Client: The target is a DUF2513 domain-containing protein from Hyphomicrobiales: MDLIRELMLKLEAIPLRAGGIFHLEPEDSEISVPGYDADAIAYHLSLINDAGLIDDGGIRPMVGIGFRGFTWEGHDFIDSVRDPEIWKRTSVAVKEVGGFTLDLVKSLAKGFIKKQIEQHTGVQLDL

The starting nanobody, numbered sequentially, is: QVQLVESGGGLVQAGGSLRLSCAASGYIDSYRYVGWFRQAPGKEREGVAAMVLSNGQLLYADSVKGRFTISRDKGKNTVYLQMDSLKPEDTATYYCAAFNRIYDLSGYAQWGQGTQVTVSS

Here is the predicted structure of the unmutated complex.
């Protein structure tokens, strides 16, 4: 759960050029996350790619992934969970629901974003 | 605050081309994204193309990949949508937007007024 978010934050920080494709391996320092080994990173990278969150540029390496940036869905996901306060509340709510999917995580995070904005502005938003 | 003004729409025959322009006034790089959306009568507004302003990554709807190209001229503070191989299904009002969340546009997005594109068969 947390590893997917941390990996997407690491991916977001990669300095891309338009049209450039990175080949990322699980051992690469750009996507190193403390407390997780290369096997865990490799598995979660495959989950992120299979969920359609990244543009792999059409590359299917035996190790790692191609990375050309996020898809529309990938941008939607990271935009929803980037804020640490939103993520904290989302993580609690996911535990209460008892089921875990990336769509559920994103939907819960968007709900907390809406409430945060409404609290700061007094404006009720539709999702 | 950024102001956005679209131009370049019109009537074109199927297979033809148009180039839309979005002139920005103000500092557009304060947003995470800039892009083009469209809305046909009776349909929901949909994303067409977007640019991630921090790194220049380009995003396209599947329906326009290979036919449309988003680009930017920083010197003119202008974003373009080159539309080639146009189809009647591309008929819509096209909107330029600057935004910080790819799908949360109603709270913080800046929208242009829209420009009509009509593709005749």
């Amino acid at each position: 759960m947390d590893l997917i978010r941390e990996l997407m934050l690491k991916l977001e920080a990669i300095p891309l050029r338009a049209g450039g494709i990175f080949h990322l391996e699980p051992e690469d320092s750009e996507i190193s996350v403390p407390g997780y080994d290369a096997d865990a990173i490799a598995y979660h990278l495959s989950l992120i790619n299979d969920a359609g969150l990244i543009d792999d540029g059409g590359i299917r390496p035996m190790v790692g992934i191609g990375f050309r940036g996020f898809t529309w869905e990938g941008h939607d996901f990271i935009d929803s969970v980037r804020d640490p306060e939103i993520w904290k509340r989302t993580s609690v709510a996911v535990k209460e629901v008892g089921g875990f999917t990336l769509d559920l995580v994103k939907s819960l995070a968007k709900g907390f974003i809406k409430k945060q904005i409404e609290q700061h502005t007094g404006v009720q938003l539709d999702l | 605050q950024v102001q956005l003004v679209e131009s370049g729409g019109g009537l074109v025959q199927a297979g033809g081309s148009l180039r839309l322009s979005c002139a920005a006034s103000g500092y557009i790089d304060s947003y995470r994204y800039v892009g083009w959306f469209r809305q046909a009568p009776g349909k929901e507004r949909e994303g067409v193309a977007a640019m991630v302003l921090s790194n220049g990554q380009l995003l396209y709807a599947d329906s326009v990949k290979g036919r449309f190209t988003i680009s930017r001229d920083k010197g003119k503070n202008t974003v373009y949508l080159q539309m080639d191989s146009l189809k009647p299904e591309d008929t819509a009002t096209y909107y330029c937007a600057a935004f910080n969340r790819i799908y949360d546009l109603s709270g913080y997005a800046q929208w242009g007024q829209g420009t009509q594109v009509t593709v005749s068969s």

Consultant: All structures and binding changes here are computed, and none is confirmed by measurement.

Client: How does the Leu105Val mutant bind compared with the starting design?

Consultant: About equally, by prediction. In CDR3, leucine has no steady contact, whereas valine meets target Ile113 and Leu127. That hydrophobic contact brings no clear gain, so the start remains the running best.

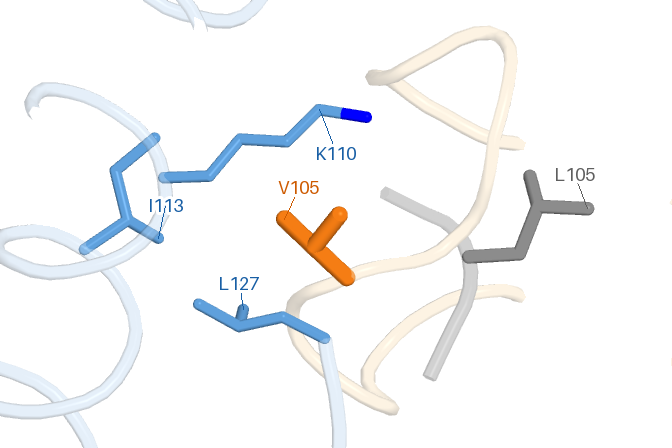
Leu105Val near target Lys110, Ile113 and Leu127, with the old side chain gray, the new orange and target residues blue. Only one of the repeated predictions is pictured each time, with dashes for its possible hydrogen bonds; the discussion ignores those that don't recur across predictions.

Client: Does Asp104Tyr leave affinity intact?

Consultant: No, predicted affinity drops. Neither side chain holds a contact at this CDR3 position. Binder Tyr108 gains target Leu125, but binder Arg32 loses its salt bridge to target Glu12, suggesting an indirect cost.

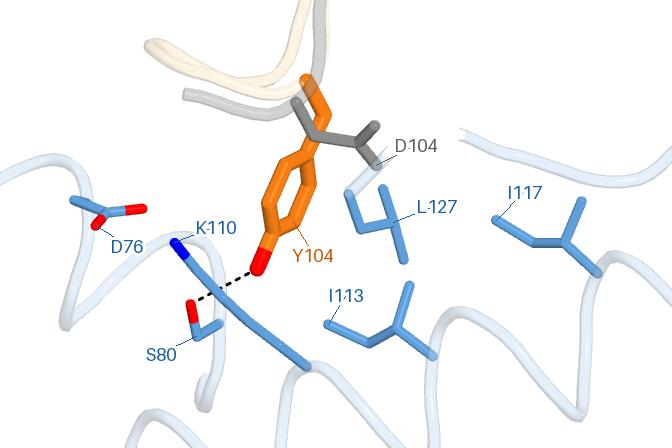
Asp104Tyr with target Asp76, Lys110 and Ile113.

Client: Characterise the outcome of Arg32Lys + Ala50Val + Gly56Met + Tyr103Met.

Consultant: Impaired binding is predicted. Lys32 keeps the bridge to target Glu12 and adds one to Asp79, but stops packing against Arg82. Val50 and Met103 retain target Trp72 and Asp76 respectively, Met56 finds no partner, and binder Leu59 loses target Thr71. No single mutation can be blamed.

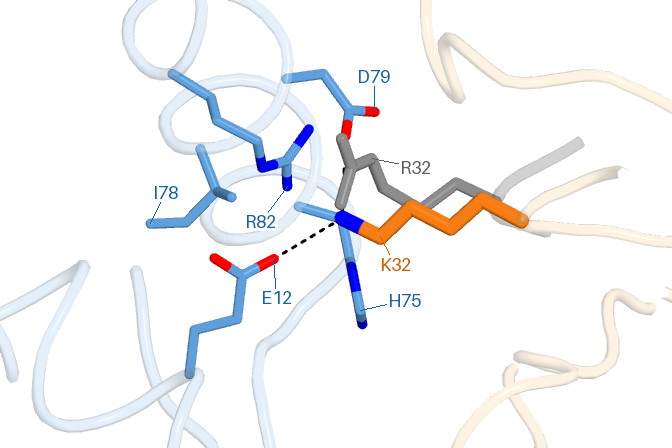
Arg32Lys with target Glu12, Asp79 and Arg82.

Client: How does Ala50Tyr compare with the running best?

Consultant: It is predicted to bind far more weakly, with no reliable placement on the target. Ala50 in CDR2 sits against target Trp72, probably leaving too little room for an aromatic ring.

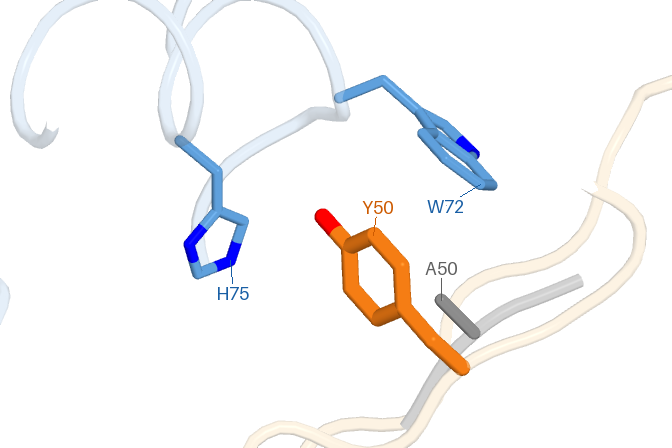
Ala50Tyr beside target Trp72 and His75.

Client: Does affinity survive Asn55Gly + Ile102Val + Gly107Ser + Tyr108Phe?

Consultant: No, predicted affinity falls sharply, and the pose becomes uncertain. Asn55 originally touches target Leu16, Tyr108 touches Ile117, and Gly107 has no steady partner. Ile102 lies against target Trp72, His75 and Asp76, so shortening it may hurt, but its effect isn't isolated.

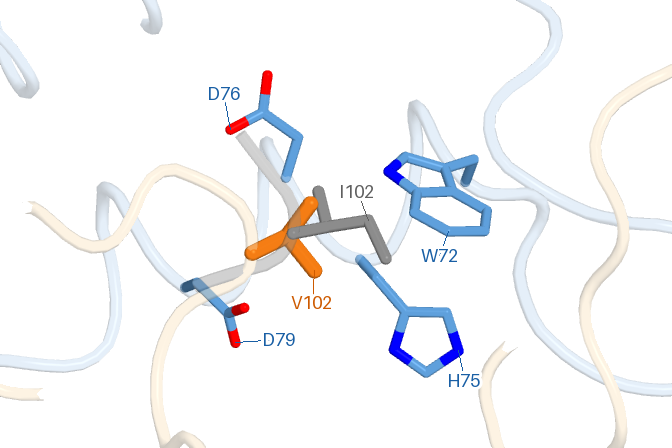
Ile102Val with target Trp72, His75, Asp76 and Asp79.

Client: What is the outcome of Asn100Ser?

Consultant: Essentially unchanged binding is predicted. Both small polar residues only graze target Asp79 from CDR3, so little seems at stake. The starting design stays.

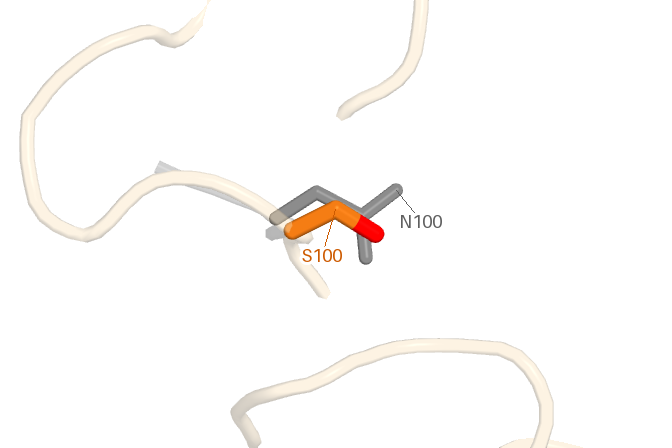
Asn100Ser, with no target residue close enough to draw.

Client: Describe how Arg101Met binds.

Consultant: More tightly, according to the prediction. This CDR3 arginine packs against target Asp79 and Ile113 without forming a salt bridge. Methionine keeps only Asp79, while binder Val52 gains target His75. The contacts don't settle why it helps, but a neutral chain may avoid the cost of partly burying an unpaired charge. This becomes the running best.

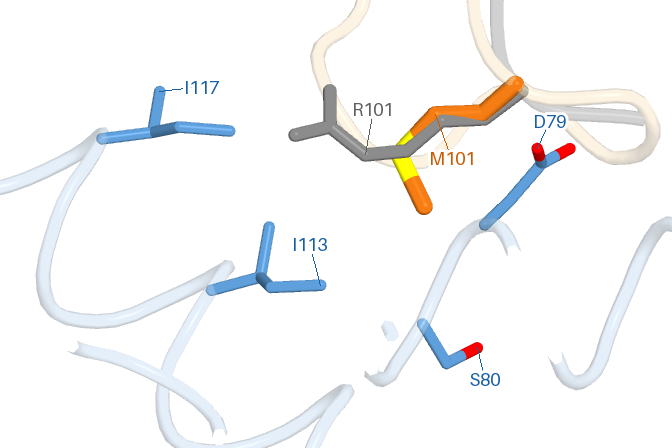
Arg101Met with target Asp79, Ser80 and Ile113.

Client: Does Ser106Thr preserve affinity?

Consultant: Yes, predicted affinity is about the same. Serine in CDR3 brushes target Ile117 and Leu125. Threonine, with its extra methyl, rests on Ile117, but to no clear benefit, and it isn't kept.

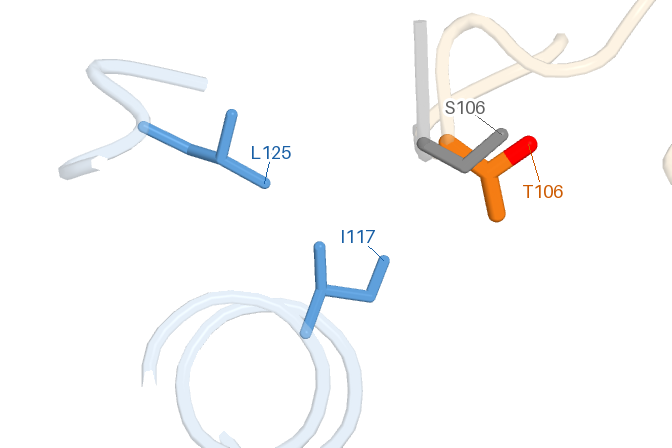
Ser106Thr near target Ile117 and Leu125.

Client: Characterise Asn100Val + Tyr103Arg + Leu105Val + Ser106Thr.

Consultant: Improved binding is predicted, and all four carry forward. Tyr103 packs against target Trp72 and Asp76. Arginine there forms salt bridges with Glu73 and Asp76, plus a backbone hydrogen bond with Lys110, despite the like charge of nearby Lys106.

Val100 reaches target Leu127, Val105 trades Ile113 and Leu127 for Lys114 while keeping Lys110, and Thr106 rests on Ile117. Binder Arg32 also gains a hydrogen bond to the target's Leu127 backbone. Charge pairing plausibly helps, and the mutations at 105 and 106 made little difference singly, but credit belongs to the set.

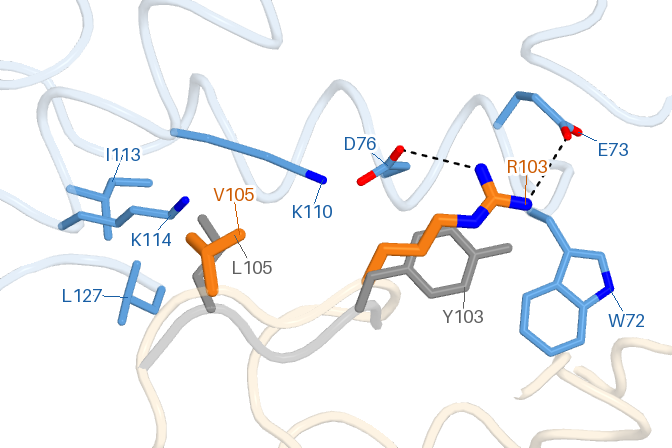
Tyr103Arg and Leu105Val with target Glu73, Asp76, Lys110 and Lys114.

Client: How does Arg32Gln compare with this running best?

Consultant: Predicted binding is far weaker, with no trustworthy pose. From CDR1, Arg32 bridges to target Glu12, packs against Arg82 despite their shared charge, and bonds to the Leu127 backbone. Shorter, neutral glutamine cannot form that salt bridge, which likely matters.

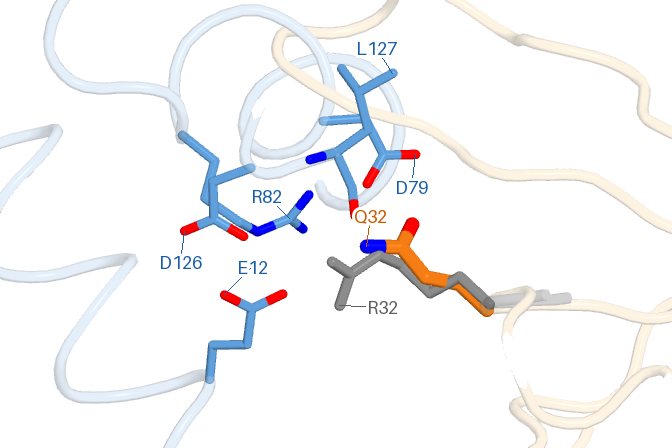
Arg32Gln laid onto the earlier pose, with target Glu12, Arg82 and Leu127.

Client: Does Asn55Asp leave affinity intact?

Consultant: Yes, approximately, in the prediction. Either CDR2 residue only skims target Leu16, so this edge apparently tolerates a negative charge. Asparagine stays.

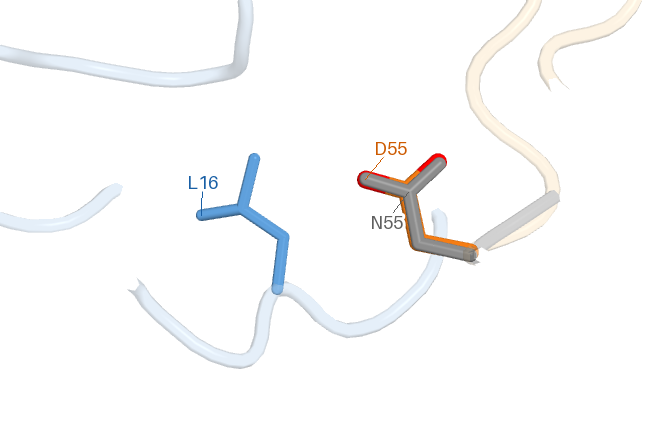
Asn55Asp beside target Leu16.

Client: And the outcome of Arg32Gln + Tyr33Asn + Met101Leu + Ile102Leu?

Consultant: Severely impaired binding is predicted, without a dependable pose. Tyr33 normally hydrogen-bonds to target His75 and Asp79, Met101 lies against Asp79, Lys110 and Ile113, and Ile102 against Trp72, His75 and Asp76. Arg32Gln alone has a similar effect, so the other mutations can't be judged.

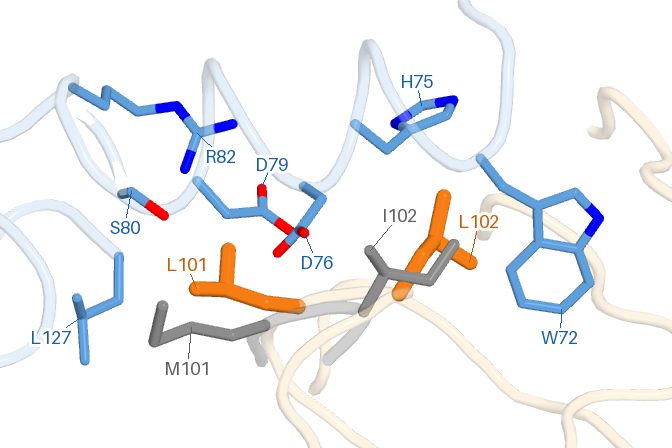
Met101Leu and Ile102Leu laid onto the earlier pose, with target Trp72, His75 and Asp79.

Client: Describe the binding of Tyr33Glu + Val100Met + Arg103Ser + Thr106Asn.

Consultant: Far weaker by prediction, and the complex is poorly defined. Glu33 would put a negative charge near target Asp79, and Ser103 cannot bridge to Glu73 and Asp76. The residues touching target Leu127 and Ile117 change too. Poorer charge matching is plausible, though not isolated.

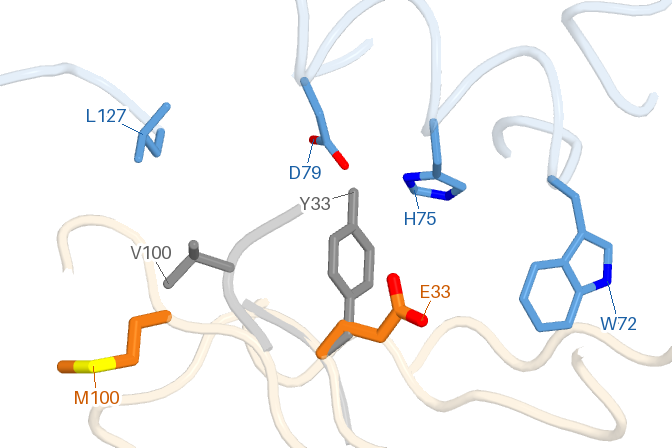
Tyr33Glu and Val100Met laid onto the earlier pose, with target His75, Asp79 and Leu127.

Client: Does affinity hold with Gln57Leu?

Consultant: No, it is predicted to drop. Gln57 in CDR2 touches target Gly69 and hydrogen-bonds to His75 and the Phe70 backbone. Leucine's side chain cannot make those bonds and turns to Leu16 and Ala18 instead. Binder Arg32 and Val100 also lose target Leu127. Hydrophobic contact seems a poor substitute for the amide.

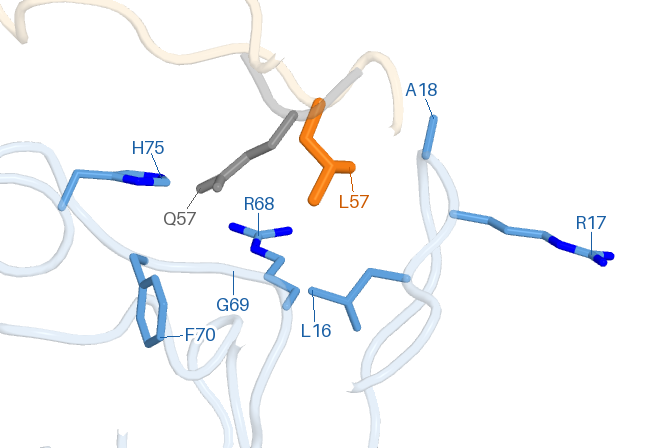
Gln57Leu with target Leu16, Ala18, Gly69, Phe70 and His75.

Client: Characterise Thr106Val.

Consultant: Greatly impaired binding is predicted, with no convincing pose. Threonine's contact with target Ile117 doesn't explain this, since valine is similar in shape. Serine and threonine are both tolerated, so their hydroxyl may support the loop's conformation.

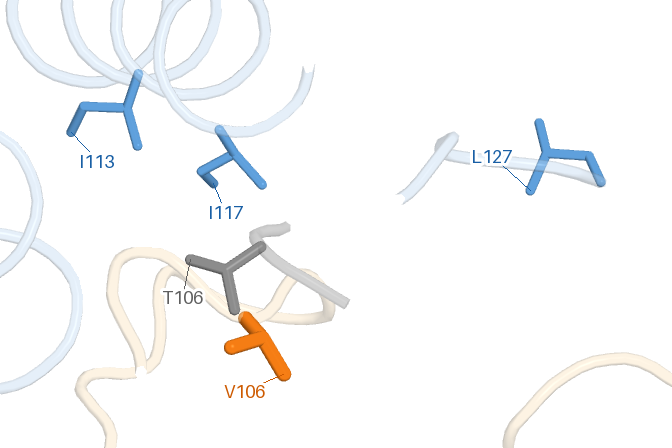
Thr106Val near target Ile113, Ile117 and Leu127.

Client: How does Tyr33Ala + Ile102Met + Arg103Leu + Tyr108Phe bind?

Consultant: Far more weakly, the prediction says. Ala33 loses target His75 and Asp79, which binder Arg32 picks up while leaving Arg82 and Leu127. Met102 stops packing against target Asp76, and Leu103 exchanges the salt bridges for contact with Ser80 and Lys110. Phe108 adds target Ile113 and Leu125, but extra hydrophobic packing apparently cannot offset the combined losses.

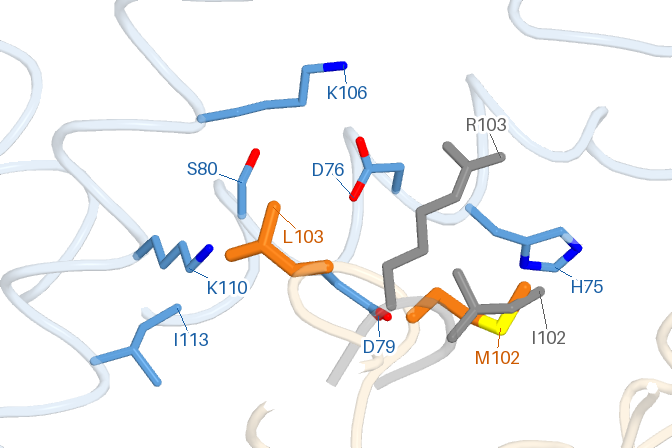
Arg103Leu and Ile102Met with target His75, Asp76, Ser80 and Lys110.

Client: Which design is best overall?

Consultant: The one carrying Asn100Val + Arg101Met + Tyr103Arg + Leu105Val + Ser106Thr, all in CDR3. It has a confidently modelled interface and is predicted to bind far better than the start.

Its sequence is: QVQLVESGGGLVQAGGSLRLSCAASGYIDSYRYVGWFRQAPGKEREGVAAMVLSNGQLLYADSVKGRFTISRDKGKNTVYLQMDSLKPEDTATYYCAAFVMIRDVTGYAQWGQGTQVTVSS

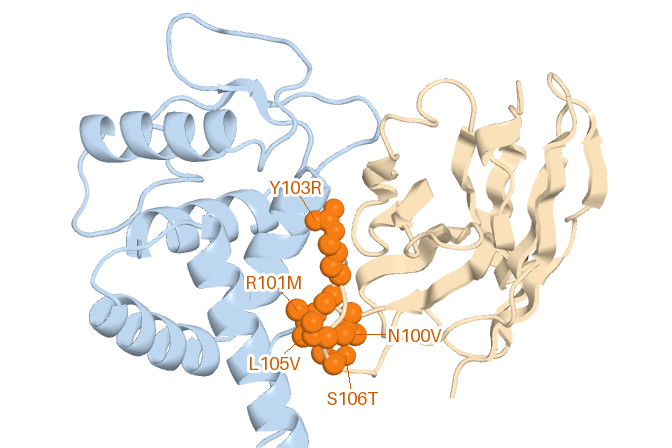
The final complex, target pale blue and binder pale orange, with side chains that differ from the start as orange spheres.

Client: What does this target want from a binder?

Consultant: The predictions favor arginine at binder position 32 for target Glu12, glutamine at 57 for His75 and the Phe70 backbone, and small alanine at 50 against Trp72. They prefer methionine to arginine at 101, and a small hydroxyl-bearing residue at 106.

With support only from contacts and combined mutations, they also favor Tyr33 bonding to target His75 and Asp79, Ile102 against Trp72 and His75, and Arg103 pairing with Glu73 and Asp76. Binder Leu59 and the Tyr60 backbone further hold target Trp72, while Val100 and Tyr108 cover its Leu127 and Ile117.

They argue against a bulky ring at 50, tyrosine at 104, neutralising 32, and replacing the polar groups at 57 or 106 with hydrocarbon.